Side-chain chemistry of a minibinder against ribosomal protein uL24

A surface that mixes exposed nonpolar side chains with lysine and arginine asks two things of a binder: it must cover the greasy patches, and it must leave the neighbouring charges solvated or paired. The site considered here, on the large ribosomal subunit protein uL24 of Bacillus subtilis, is such a surface, built from strands, loops and a short helical turn. All structures and binding outcomes below are computed predictions, not measurements.

The target sequence is: MHVKKGDKVMVISGKDKGKQGTILAAFPKKDRVLVEGVNMVKKHSKPTQANPQGGISNQEAPIHVSNVMPLDPKTGEVTRVGYKVEDGKKVRVAKKSGQVLDK

The starting binder, a helical protein of 67 residues, is: GEEAFERLDEEDREMLEWYAERDPVFARRIREAVERGDLRALVELAERFFGGEEAYERFMRELEEEQ

The binder initially meets the target through E11, D12, M15, W18 and Y19 on its second helix, F50 on its fourth, and E53, Y56 and M60 on its fifth. Each design makes several swaps in the reference, the best binder so far, and is compared with it. Residues belong to the binder unless assigned to the target.

Following E11D, E53A and M60R, the target is predicted to be bound better than by the starting binder. The shorter D11 gives up packing against target P28 but keeps the hydrogen bonds to the backbone of target K29 and K30. A53 loses a salt bridge to target K15, while R60 lies against target K43 as methionine did and adds a hydrogen bond to the backbone of target H44. The binder also shifts, bringing W18 and R22 against target Q59 and letting R22 form a backbone hydrogen bond with target K43. No swap can be credited alone, and all three enter the reference.

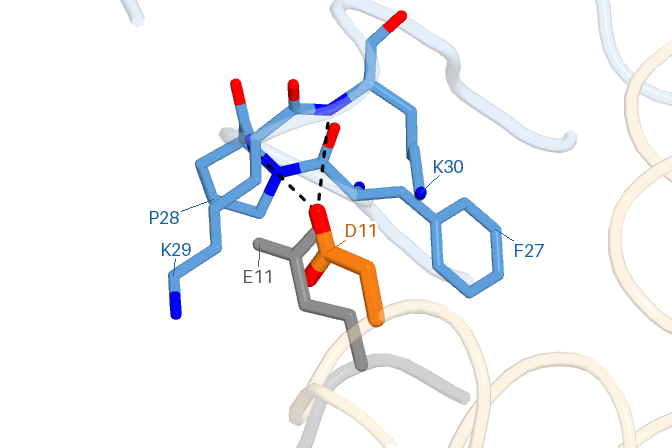
E11D beside target F27, P28, K29 and K30, with the old side chain gray, the new one orange and target residues blue. Here and below, any dashes link polar atoms that lie close in one sampled model; the description keeps to bonds found in a majority of the models.

The M15V, F49V and F50V variant is dropped, as it is expected to bind worse. In the reference, M15 and F50 both cover target F27, while F49 only grazes target P62. The variant cannot be placed reliably, but short, branched valines probably fail to reach across this patch and also suit helices less well.

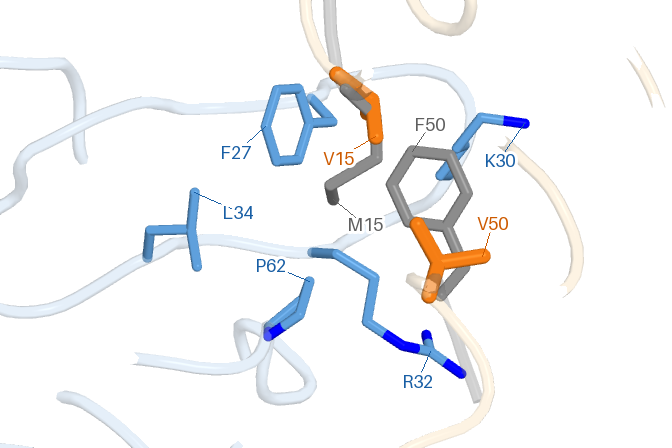
F50V and M15V near target F27, K30, R32 and P62.

By the model's reckoning, the E17R, Y19F and R60H variant is a weaker binder than the reference. Its position on the target is uncertain. E17 had no stable contact to lose, but phenylalanine lacks the hydroxyl with which Y19 can bond to the backbone of target E60, and histidine may be too short to reach target H44.

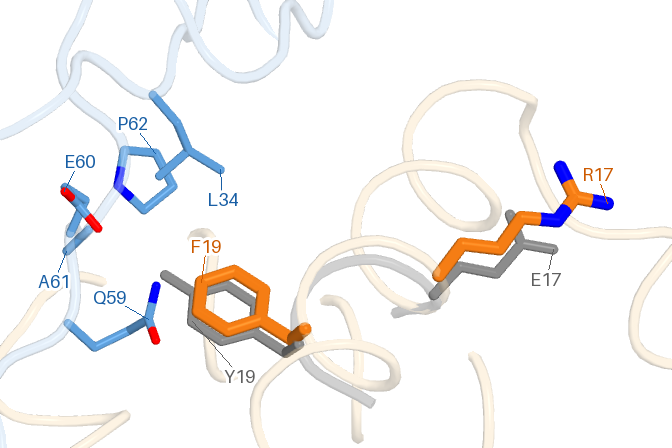
Y19F and E17R, with target Q59, E60 and P62.

The computed verdict on D11G and E64L is much weaker binding, with no dependable structure for the complex. E64 only brushed target H44 and K46, so suspicion falls on D11G. Glycine removes the carboxylate that bonded to the backbone of target K29 and K30, and may loosen the second helix.

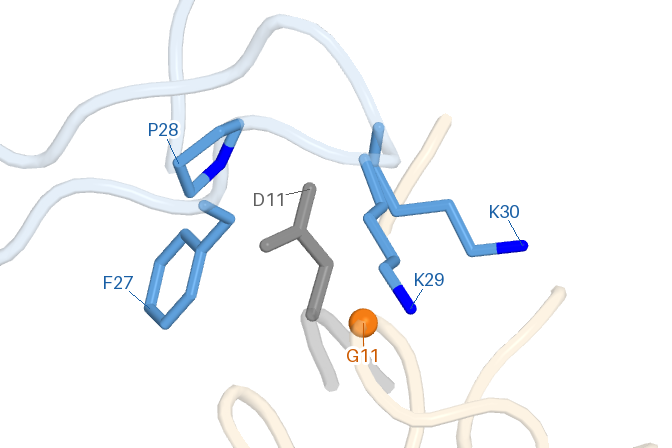
D11G beside target F27, P28, K29 and K30.

The D11V and M15V variant loses much of its predicted affinity, and its placement is again unresolved. Valine's side chain cannot accept the hydrogen bonds of D11, and is probably too short to span target F27 and P62 as M15 does.

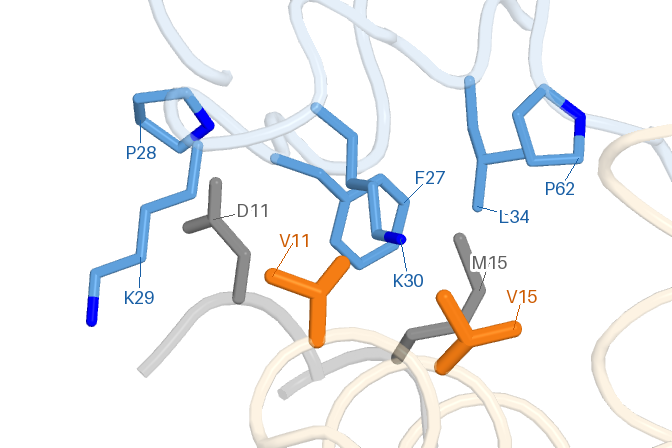
D11V and M15V with target F27, K29, K30 and P62.

After E57A and R60H, both on the fifth helix, the target is expected to be bound less well. A57 withdraws almost entirely from target V41. H60 still rests on target K43 but loses the bond to target H44. Around target K43, the backbone bond with R22 gives way to a salt bridge from D23 and a hydrogen bond from Y56, which apparently do not compensate.

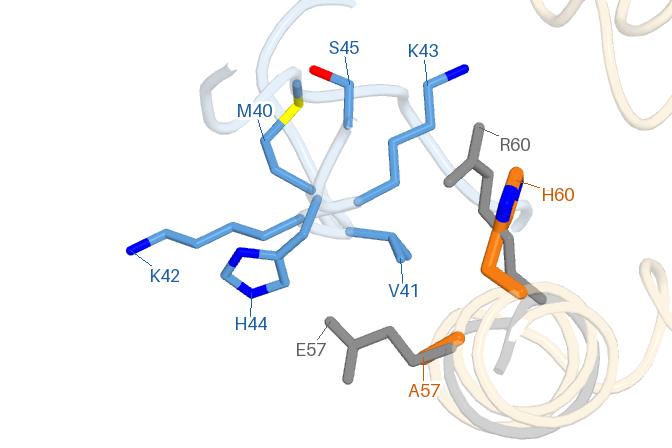
R60H and E57A alongside target V41, K43 and H44.

The E17R and F49L variant is kept as the new reference, since it is modelled to bind better. The contacts do not explain why. Position 17 has no lasting partner before or after, leucine grazes target P62 as phenylalanine did, and Y19 even loses its packing against target Q59.

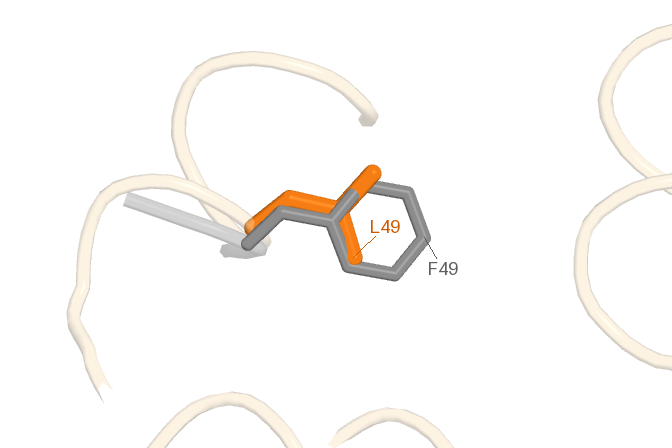
F49L, with no target residue close enough to be drawn.

The model judges the D11Q, R22T and F50Y variant a far weaker binder and cannot position it with confidence. All three sites were engaged: D11 with the backbone of target K29 and K30, R22 with target K43, and F50 with target F27, K30 and R32. Glutamine, longer than aspartate and neutral, may fit the basic turn poorly, although either other swap could contribute.

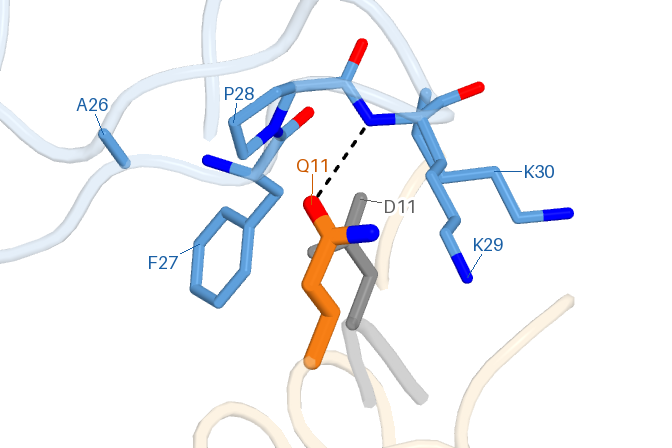
D11Q beside target F27, P28, K29 and K30.

For D9W, D11F and R60T, the predicted verdict is greatly worsened binding. No trustworthy arrangement emerges, but the loop residue D9 can no longer form its salt bridge with target K30, and a phenyl ring cannot replace the hydrogen bonds of D11. Threonine also offers target K43 less surface than arginine did.

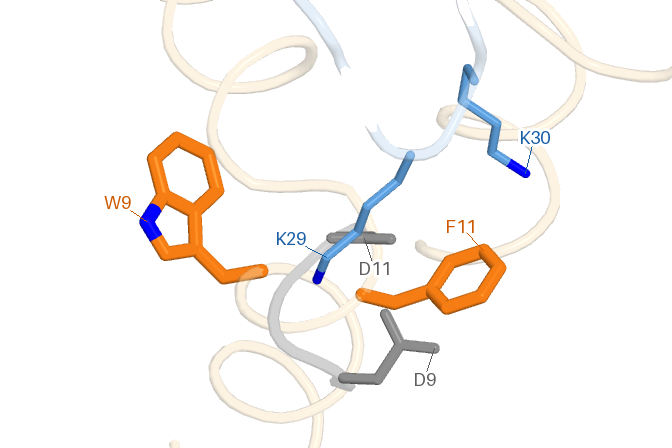
D11F and D9W near target K29 and K30, with the old binder laid onto the new pose.

The W18F, Y19L and A53E variant roughly keeps its computed affinity, and the reference stands. F18 retains tryptophan's contacts with target L34 and Q59 and adds target L24, whereas L19 loses the bond to target E60. E53 packs against target V41 and bonds to the backbone of target K42, and E14 gains a salt bridge to target K5. Such gains may offset the losses, so the tyrosine's bond appears replaceable.

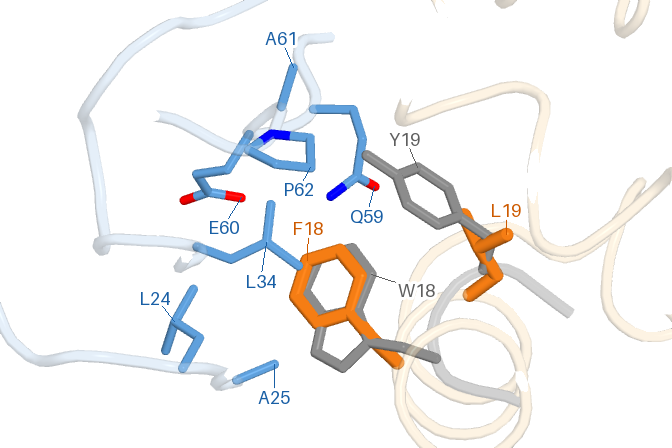
W18F and Y19L with target L24, L34, Q59 and E60.

Following D11L, Y19R and R22N, the target is predicted to be bound far worse, in no well-defined orientation. Each original residue took part in backbone hydrogen bonding across the interface. Leucine resembles aspartate in shape but lacks its oxygens, which suggests that filling the space at position 11 is not enough, though the other swaps may share the blame.

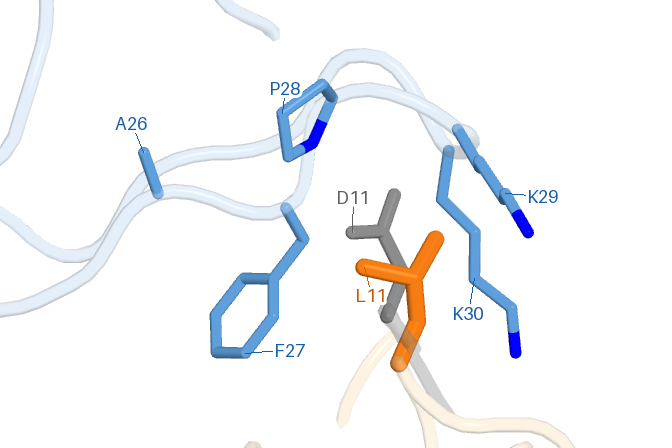
D11L beside target F27, P28, K29 and K30.

The D12E, M15A and W18I variant is set aside for weaker modelled binding. E12 preserves the salt bridge to target K30, but A15 keeps only target F27 and I18 only target L34, releasing target P62 and Q59 respectively. Thinner packing is the likely cost, and a new salt bridge from R22 to target E60 does not rescue the design.

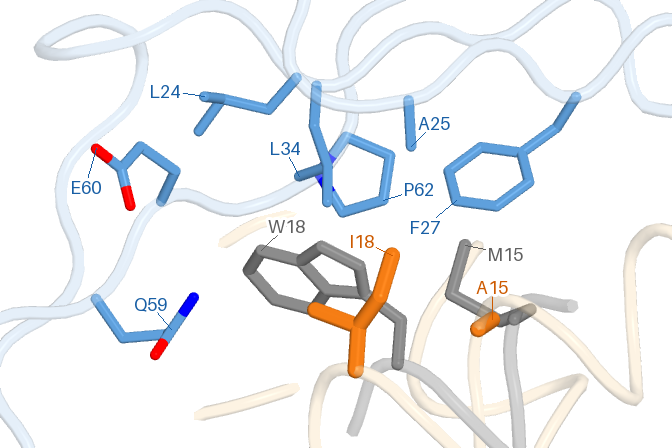
W18I and M15A with target F27, L34, Q59 and P62.

By the model's estimate, the E6R, Y19F and F50E variant is a much weaker binder, with no reliable fit to the target. E6, on the first helix, had no regular partner, and Y19F again removes a hydroxyl. F50E is plausibly the most harmful swap: an acid might seem suited to target K30 and R32, but it sacrifices the ring that lay against them and target F27.

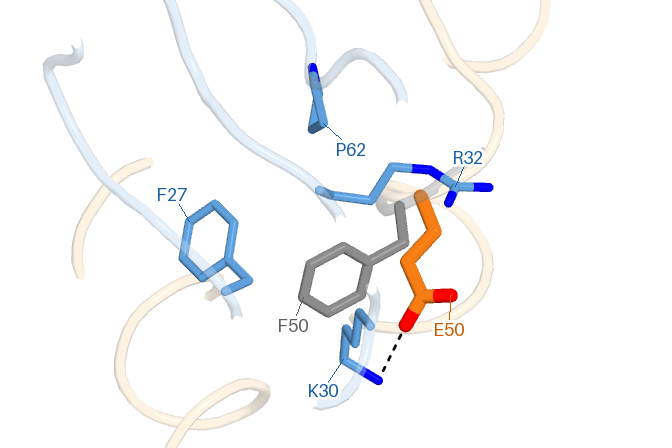
F50E among target F27, K30, R32 and P62.

The computed verdict on E32R, E57A and F59L is improved binding, and all three are carried forward. Positions 32 and 59 make no persistent contact, A57 largely lets go of target V41, and Y19 regains target Q59. These changes explain little, but they suggest that R60H was the costlier swap when paired earlier with E57A.

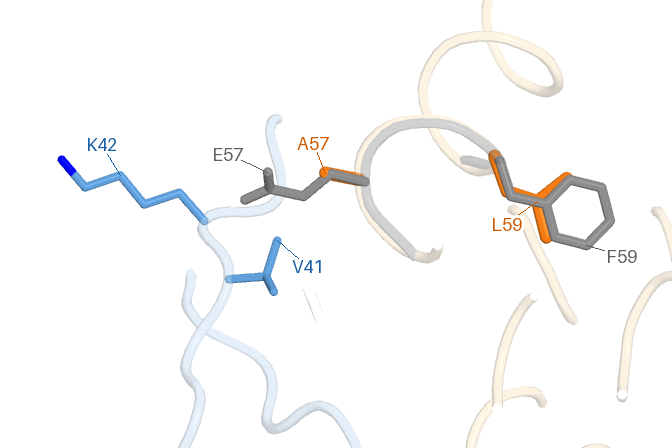
E57A and F59L, with target V41 and K42.

The M15F, Y19N and R60W variant loses predicted affinity. F15 adds target L34 to methionine's contacts, but N19 disengages from target Q59 and E60, and W60 keeps target K43 without bonding to target H44. The D9 salt bridge and the R22 backbone bond also vanish, so lost polar contacts may outweigh the added packing.

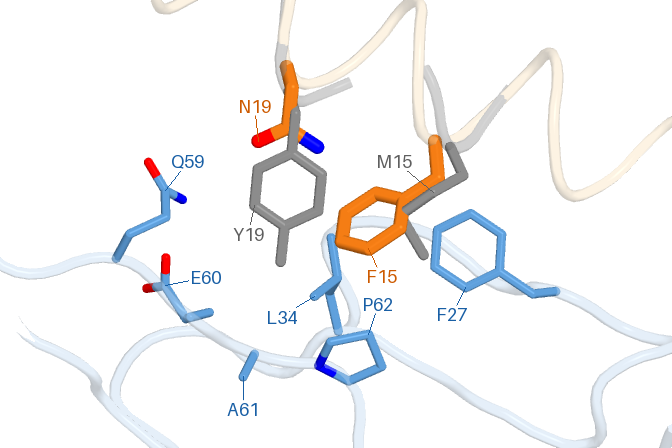
M15F and Y19N with target F27, L34, Q59, E60 and P62.

With M15S and G52L, the target is expected to be bound far less well, and the geometry of the complex is uncertain. Serine is small and polar where methionine covered target F27 and P62. G52 sits in a loop skimming target N39, A61 and P62, where leucine could crowd the interface or strain the backbone.

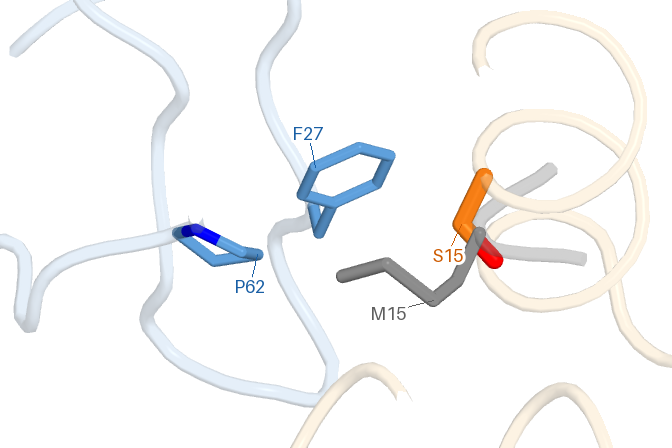
M15S beside target F27 and P62.

The F26I, I30V and L45M variant becomes the reference, with better predicted binding. None of these positions, on the third and fourth helices, holds a contact with the target before or after. Nevertheless, R22 now rests against target Q59 and D23 against target K43, perhaps because repacking within the binder adjusts how they are presented.

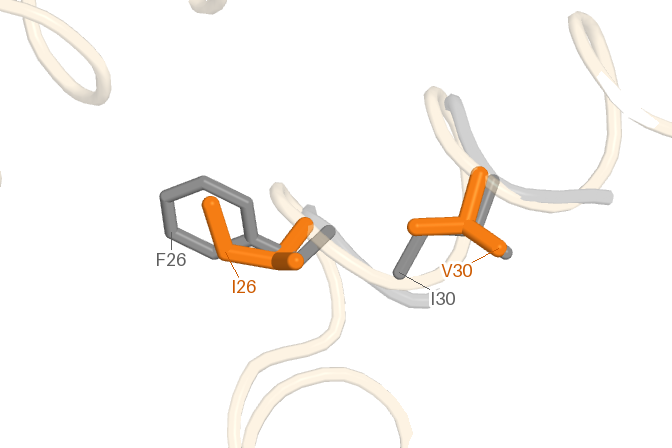
F26I and I30V, with no target residue near enough to appear.

The model rates the Y19L, A53L and A57V variant a far weaker binder. L19 still touches target Q59 but cannot bond to target E60, L53 settles on target V41, and V57 grazes target K42. R22 loses its bond with target K43, and both R22 and Y56 leave target Q59. Since Y19L was tolerated alongside W18F and A53E, the harm may come from nonpolar bulk on the fifth helix, or from losing the tyrosine's bond without compensation.

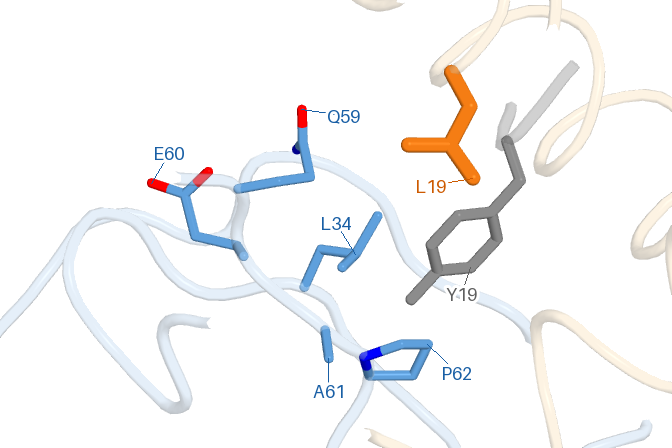
Y19L near target L34, Q59, E60 and P62.

The E2R and E66A variant keeps about the same modelled affinity and is not adopted. Both positions lie near the ends of the chain, without stable target contacts. Elsewhere, E47 gains a salt bridge to target K30, D11 packs against target K29 and D23 leaves target K43, to no evident net effect.

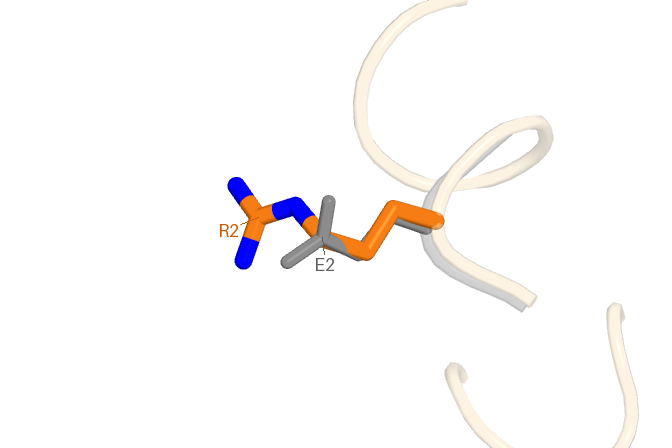
E2R, with no target residue close enough to be shown.

The best design is therefore the one completed by F26I, I30V and L45M, which also carries E11D, E17R, E32R, F49L, E53A, E57A, F59L and M60R. It is predicted to bind far better than the starting binder, through a confidently modelled interface.

Its sequence is: GEEAFERLDEDDREMLRWYAERDPVIARRVRRAVERGDLRALVEMAERLFGGAEAYARLRRELEEEQ

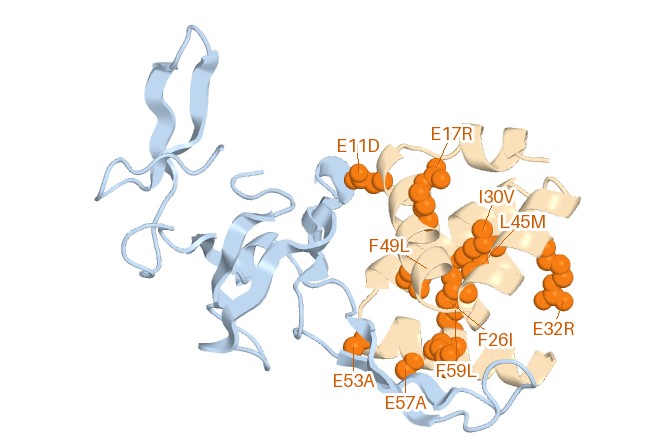
The final complex, with the target pale blue, the binder pale orange and side chains that differ from the start as orange spheres.

The predictions favor a binder that meets the target's basic turn with acids: aspartate at 11 for the backbone of target K29 and K30, and carboxylates at 9 and 12 for the charge of target K30. Every design that replaced D11 fared far worse, although none changed it alone. Beside these acids, they favor ample nonpolar side chains, with M15 and F50 over target F27 and an aromatic ring at 18 over target L24 and L34. Further along, the preferred arrangement has Y19 bonding to the backbone of target E60, R22 and R60 engaging target K43, and Y56 covering target V41 and Q59.

The same predictions argue against shrinking 15 or 50, putting an acid at 50, adding nonpolar bulk around 52 and 53, or surrendering backbone hydrogen bonds without replacement. Once these anchors are in place, they favor leaving them intact and exploring modest nonpolar swaps in the helices that support them.